Designing a minibinder against a Terriglobia RNA 2',3'-cyclic phosphodiesterase

Target sequence: MRLFTGIDLAPEILLRLERLITALRPEALIKWSPLDNLHVTIKFIGEWPESDLDRLHEVLASLPPREPFSVEIRDLGWFPNEGSPRVLWAGIHGGEALESLAQDVEQRLETLGINKEGRVFAPHLTLARIKNPVPLQRLRQKVREMQPAALGHFSVSRFVLFRSEPGSNASIYRRLREYALEPTESALAARNA

Starting binder, 80 residues: DDDDDEEISEEVLRKFLKQLKNSPQYKKLYKQFKKKLSQNKDGTFTITEIFDILANFFGDDDDDYYDISDELLSIYRELQ

Predicted complex (target, then binder):
């Protein structure tokens, strides 16, 4: 099975991204991400045997309790660069809380032999992909006019184990498990007092 | 025009190829990268060369092209 961990987007963010993509789509003939596929990857796992899925679930469920946190979607970028781009992405800003979650997920997965080292966690949200040369001047201009692109904030209260499967027009991302972020007992007691 | 033939760092390439090597469904793609790499004088690829290999290997509307492109982008950004 081809697996990764990630974060789903809130419905209000998906609405804003739908409006953004709709505004940009006429400017170039490129492959835009389906709304159902929009997500933020925390850690790629890659190929994983189905017979070991319970071990993976147990390890991911063992993450320490932590408060839900806010993530901002802000700015648009190109990969590798604006001159010869292959990806158009949106920036993801979740500060120390998001970085801590990614670090803990990586550490738990390492206990299963899922190696990683990626020093600085640099999350992104892929909006579109450019496979073949096409005219991009209008799209580049439109993207520049939208910068800085403030696309909203949302609360992260869980992360997800995804399976990537082939689809007829786009990959199907199945949610195999969700892992709630559960506040500590001390934080819950304070909130209820 | 600007120079958009930036070579990928050896560490980014190594991590990317390792992920392909460890995926049974990408064994053929991994072998293509290794064959092409042995023909390159500098022991690496430009970013354009990587995407051209991916684009030629996968057909139109092949979702694996897009998933692998995301994986490459993640590795690249984390090692910057």
């Amino acid at each position: 099975m081809r697996l990764f961990t990630g974060i789903d987007l809130a419905p209000e963010i998906l609405l804003r991204l739908e409006r953004l993509i709709t505004a940009l789509r006429p400017e170039a003939l490129i492959k835009w991400s389906p709304l159902d596929n929009l997500h933020v990857t925390i850690k790629f796992i890659g190929e994983w045997p189905e017979s070991d899925l319970d071990r993976l679930h147990e390890v991911l469920a063992s993450l320490p309790p932590r408060e839900p946190f806010s993530v901002e979607i802000r700015d648009l970028g190109w990969f590798p660069n604006e001159g010869s781009p292959r990806v158009l992405w949106a920036g993801i800003h979740g500060g120390e809380a998001l970085e801590s979650l990614a670090q803990d997920v990586e550490q738990r997965l390492e206990t299963l032999g899922i190696n990683k080292e990626g020093r600085v966690f640099a999350p992104h949200l892929t909006l579109a992909r450019i496979k073949n040369p096409v005219p991009l001047q209008r799209l580049r201009q439109k993207v520049r006019e939208m910068q800085p692109a403030a696309l909203g904030h949302f609360s992260v209260s869980r992360f997800v184990l995804f399976r990537s499967e082939p689809g007829s027009n786009a990959s199907i991302y199945r949610r195999l498990r969700e892992y709630a972020l559960e506040p500590t007992e001390s934080a819950l007691a304070a909130r209820n007092a | 025009d600007d120079d958009d033939d930036e070579e990928i760092s050896e560490e980014v390439l190594r991590k990317f190829l390792k992920q392909l090597k460890n995926s049974p469904q990408y064994k053929k793609l991994y072998k293509q990268f290794k064959k092409k790499l042995s023909q390159n004088k500098d022991g690496t690829f430009t970013i354009t060369e990587i995407f051209d290999i991916l684009a030629n290997f996968f057909g139109d509307d092949d979702d694996d092209y897009y998933d692998i492109s995301d994986e490459l982008l993640s590795i690249y950004r984390e090692l910057q």

The target site combines strands and loops. It offers a hydrophobic patch around Phe79 and Val87, and basic side chains including Arg2, Arg86, Arg129 and Lys131. The binder meets it mainly through helices 3 and 4. All structures here are modeled, so every effect on binding is a prediction rather than a measurement.

Each trial alters the incumbent, the best design so far, and is compared with it. Swapped residues always belong to the binder, and the partners they touch belong to the target.

1. P24V, F51R and D60E replace a proline resting against Glu47, a helix 3 ring against Phe79 and Arg86, and a loop aspartate grazing Lys131. The set is predicted to be strongly deleterious and is dropped. No reliable pose emerges. Placing arginine beside the target's Arg86 is a plausible cause, though the swaps are not separated.

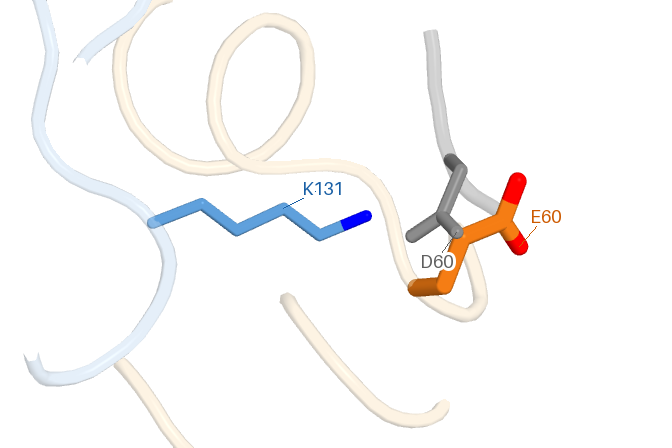
D60E near target Lys131, designs superimposed, with the old side chain gray, the new one orange and target residues blue. The close-ups each come from a single predicted structure, whose polar contacts are dashed; the discussion ignores those that don't recur across predictions.

2. T48N, D63E and Y65F come next. Thr48 brushes Arg86, Asp63 hydrogen-bonds to the backbone of Gly167, Ala170 and Ser171, and Tyr65 lies against Lys131. The variant outperforms in silico and becomes the incumbent. Asn48 hydrogen-bonds to Arg86 and the Ser84 backbone, Glu63 meets Pro166 and Ser171, and Phe65 stays on Lys131. The new amide bonds may help, but credit is shared.

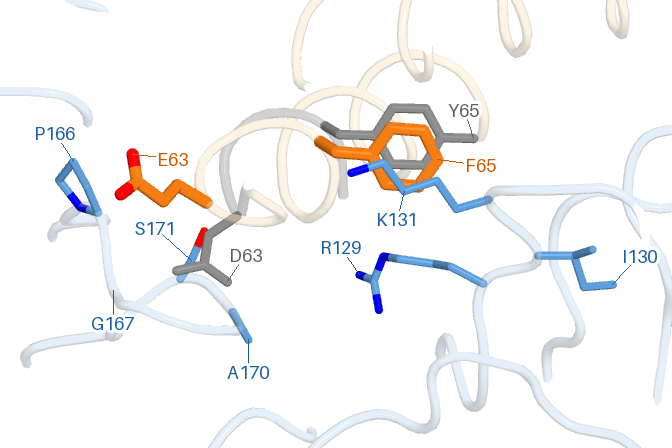
D63E and Y65F with target Arg129, Lys131, Pro166 and Ser171.

3. D62E, Y66D and R77L alter three well-connected residues. Asp62 forms salt bridges with Lys31 and Lys131, Tyr66 touches Pro34, Asn37, Arg129, Ala170 and Tyr173, and Arg77 lies against Trp89, Ala122 and His124. The combination is predicted to be beneficial and is kept. Glu62 only skims its lysines and Leu77 retains just His124, but Asp66 pairs with Lys31 and Arg129. Matching charge there may outweigh the lost packing.

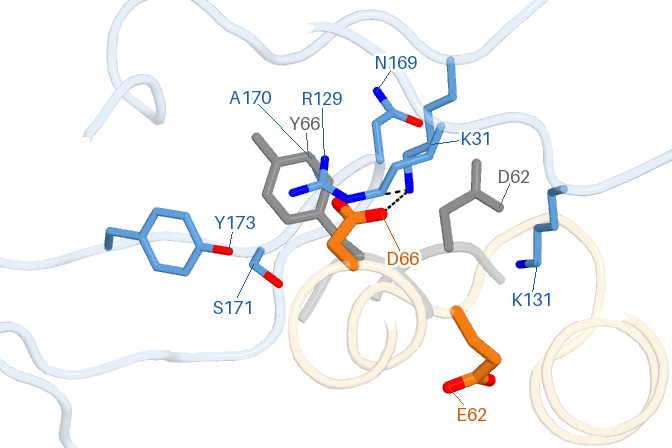
Y66D and D62E with target Lys31, Arg129 and Lys131.

4. N48D, F51L and E63D act on the amide bonded to Ser84 and Arg86, the ring contacting Phe79, Arg86 and Val87, and the glutamate beside Pro166 and Ser171. The variant underperforms badly in silico and is discarded. Asp48 gains a salt bridge to Arg86 and Asp63 bonds to Gly167 and Ser171, but Leu51 reaches only Arg86. Uncovering the hydrophobic patch may be the cost.

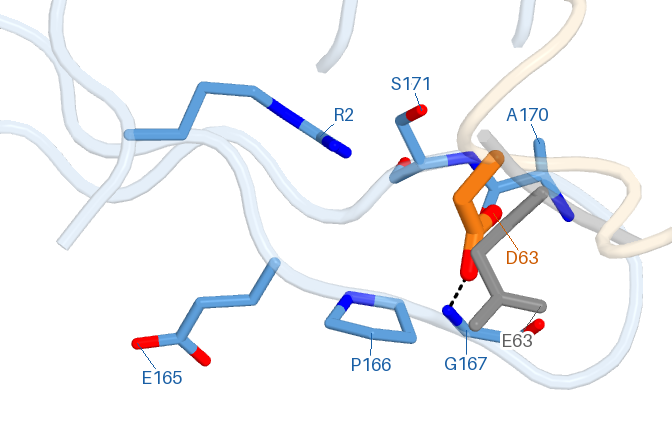
E63D with target Pro166, Gly167 and Ser171.

5. E11D, N22S and E78D shorten three side chains. Glu11 pairs with Arg119, Asn22 has no lasting partner, and Glu78 sits near the like-charged Glu117. The predicted effect is deleterious, so the incumbent stays. Asp78 touches Val120 and Ser22 remains free, while Asp11 loses the salt bridge, perhaps for lack of reach. The binder's Asn48 and Phe51 also lose contacts.

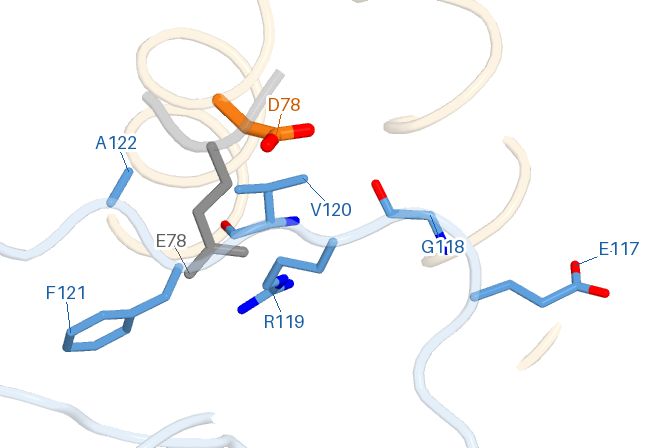
E78D with target Glu117, Arg119 and Val120.

6. F58Y, S74A and Y76M replace a ring grazing Lys131, a serine grazing Phe44 and His124, and a tyrosine against Phe79. This design underperforms in silico and is set aside. Tyr58 finds no stable partner, while Ala74 meets Phe44 and Met76 keeps Phe79. Elsewhere, the binder's Leu72 leaves Phe79 and Asp66 loses its Arg129 salt bridge, suggesting a less snug helix 4.

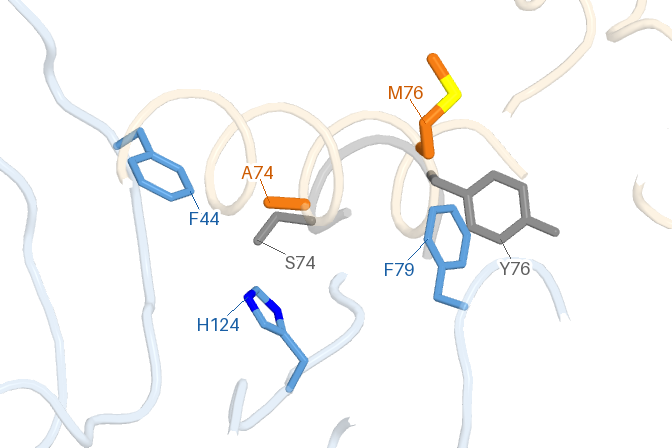
S74A and Y76M with target Phe44, Phe79 and His124.

7. F51K, D60S and E78K change the ring on Phe79, Arg86 and Val87, the aspartate near Lys131 and the glutamate near Glu117. They are predicted to be highly deleterious and are not kept. The model finds no dependable placement. As in trial 1, a positive charge at position 51 probably suits neither the hydrophobic patch nor Arg86.

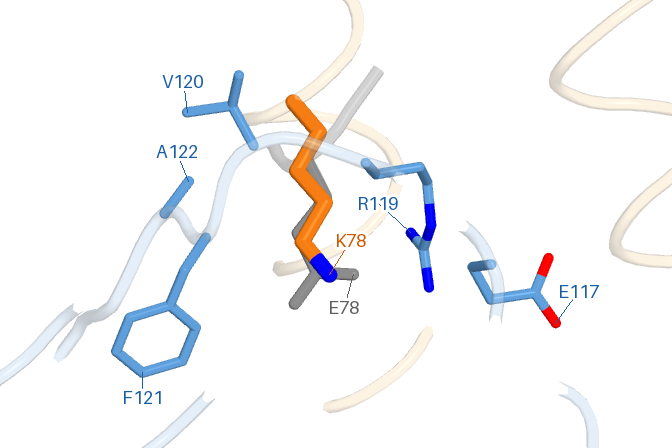
E78K near target Glu117, Arg119 and Val120, designs superimposed.

8. Y26D, E63F and D70Y replace a tyrosine against Arg2, the glutamate at Pro166 and Ser171, and an aspartate bonded to Thr126 and Arg129. In silico the variant underperforms by a wide margin, leaving the incumbent in place. Its pose is uncertain. Exchanging the charged Asp70 for a bulky ring is one suspect among the three.

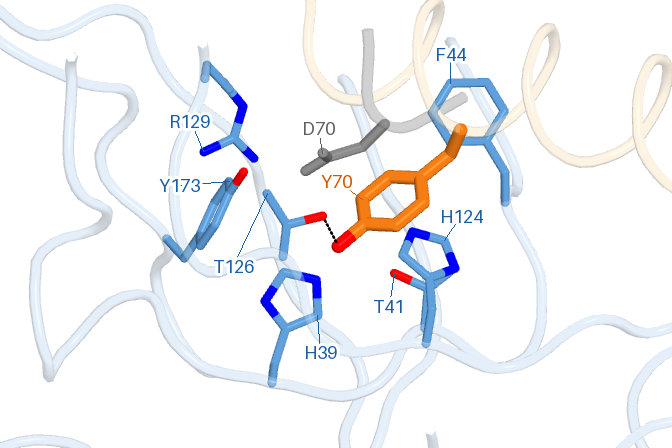
D70Y with target His124, Thr126, Arg129 and Tyr173.

9. L72F changes a helix 4 leucine that rests on Phe79. The swap is predicted to be beneficial and is carried forward. Phe72 keeps the same partner, plausibly giving it a broader aromatic surface. Other contacts shift too: the binder's Glu78 gains a backbone bond to Arg119, while its Asp70 loses the bond to Thr126.

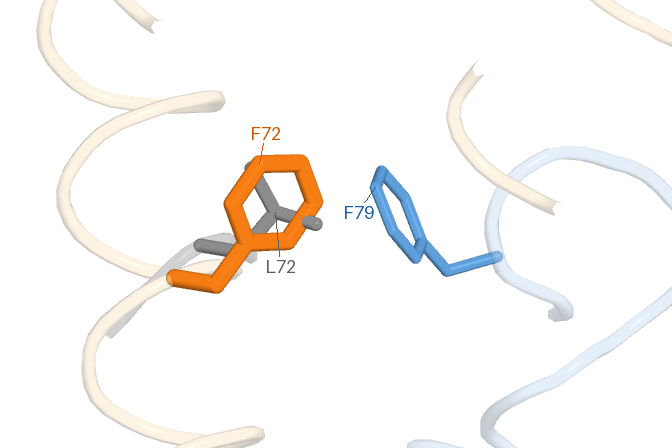
L72F with target Phe79.

10. S23F, L73V and E78S affect a serine bonded to Arg2, a leucine against Phe79, Val87 and His124, and a glutamate whose backbone bonds to Arg119 and Val120. The design underperforms sharply in silico and is dropped. Phe23 trades its bond for contact with Gly46, Val73 misses Val87, and Ser78 only brushes Val120 and Ala122. Any of these losses could contribute.

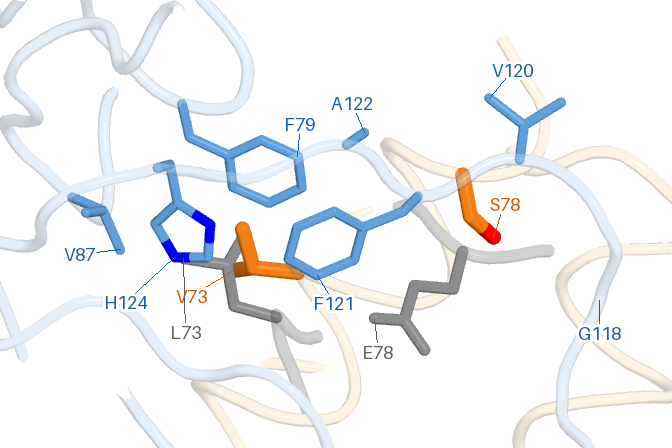
E78S and L73V with target Phe79, Val87, Val120 and His124.

11. F58M, D66N and L79Y replace the ring skimming Lys131, the aspartate paired with Lys31 and Arg129, and a leucine against Gly118. The prediction is deleterious, and the incumbent stands. Met58 remains peripheral and Tyr79 adds contact with Glu117. Asn66 still touches Arg129 but forms neither salt bridge, which is the likeliest cost.

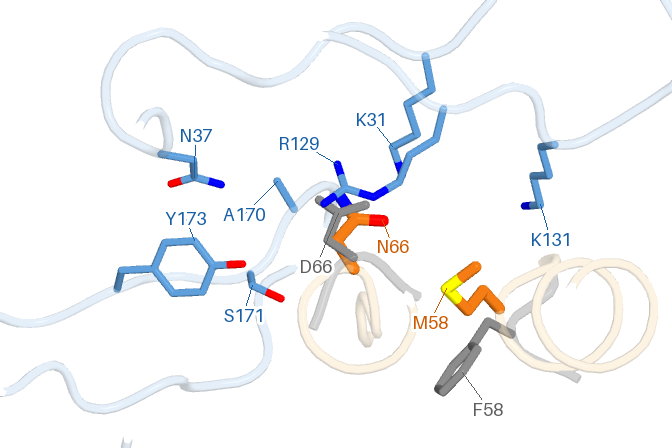
D66N and F58M with target Lys31, Arg129 and Lys131.

12. N48R, D66F and L73F enlarge the amide bonded to Arg86, the aspartate bridging Lys31 and Arg129, and the leucine on Phe79, Val87 and His124. The set is predicted to be strongly deleterious and is discarded. Arg48 hardly meets Arg86, Phe66 lies against Lys31, Arg129 and Lys131, and Phe73 adds Trp89. Extra packing apparently cannot offset a poorer charge match.

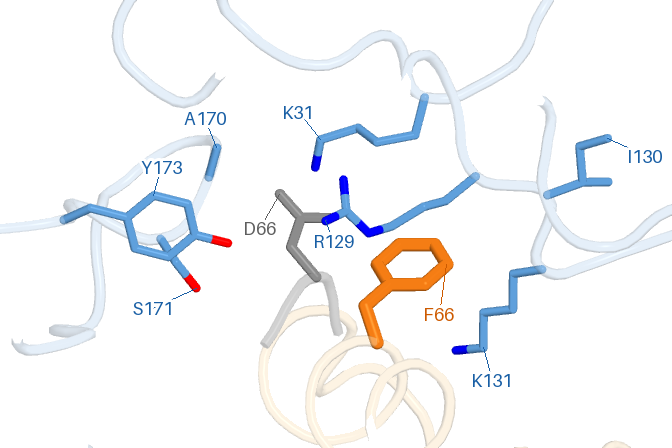
D66F with target Lys31, Arg129 and Lys131.

13. E71K reverses the charge of a helix 4 residue that pairs with Arg2 and rests on Phe44. It underperforms heavily in silico and is not kept. The binder adopts another pose, with Lys71 pairing with Glu117. Repulsion from Arg2 probably disfavors the original arrangement.

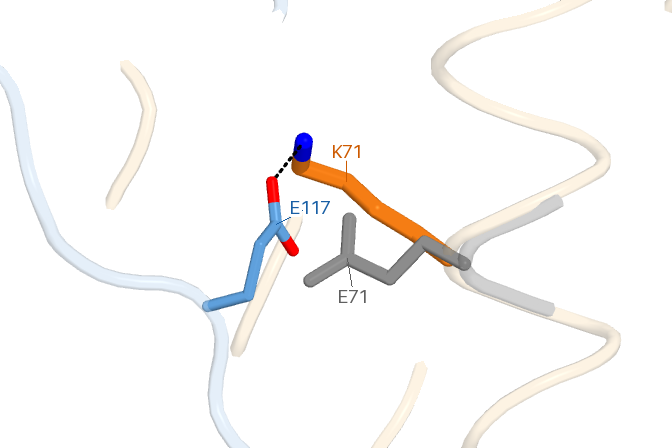
E71K with target Glu117, designs superimposed.

14. D70N neutralizes the aspartate that pairs with Arg129 and hydrogen-bonds to Tyr173. The swap is predicted to be highly deleterious, so Asp70 stays. The pose changes, placing Asn70 against Arg119. Because asparagine is nearly the same size, the missing charge is the likely cause.

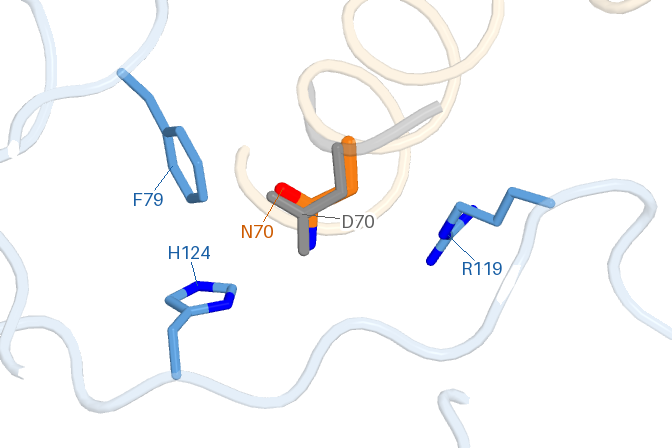
D70N with target Phe79, Arg119 and His124, designs superimposed.

15. Y26F, A55G and L77P alter residues resting on Arg2, Lys131 and His124, respectively. The variant underperforms greatly in silico and is dropped. No trustworthy pose remains to inspect, but glycine in helix 3 and proline in helix 4 could both destabilize the binding surface.

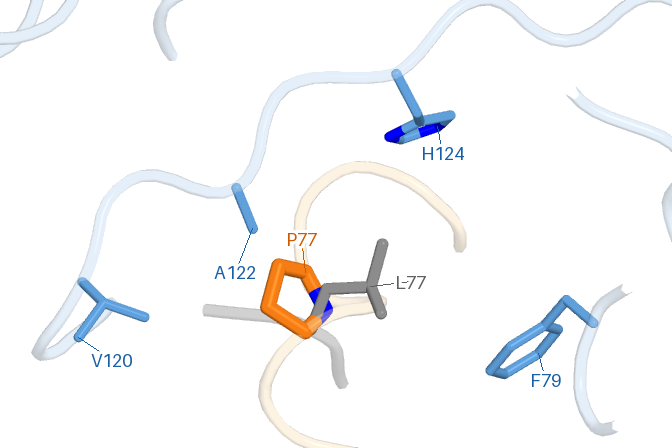
L77P near target Phe79, Val120, Ala122 and His124, designs superimposed.

The best design comes from trial 9 and carries T48N, D62E, D63E, Y65F, Y66D, L72F and R77L. It far outperforms the start in silico, with a confidently modeled interface.

Final sequence: DDDDDEEISEEVLRKFLKQLKNSPQYKKLYKQFKKKLSQNKDGTFTINEIFDILANFFGDDEEDFDDISDEFLSIYLELQ

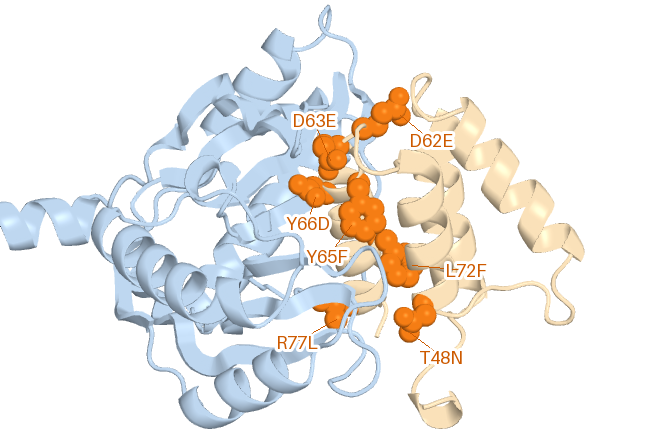
The final complex, target pale blue and binder pale orange, with side chains that differ from the start as orange spheres.

The predictions favor a binder whose helix 4 presents acids to the target's basic residues: Asp70 to Arg129, Glu71 to Arg2, and Asp66 to Lys31 and Arg129. They also favor hydrophobic cover for the target's Phe79 from the binder's Phe51, Phe72, Leu73 and Tyr76, with Asn48 hydrogen-bonding to Arg86 nearby. Support is clearest at binder positions 70, 71 and 72, each changed alone; the rest is inferred from combined swaps and modeled contacts.

The models argue against neutralizing or reversing those acids and, less directly, against positive charge facing the target's Arg86, smaller side chains at binder positions 51 and 73, and glycine or proline within the contacting helices.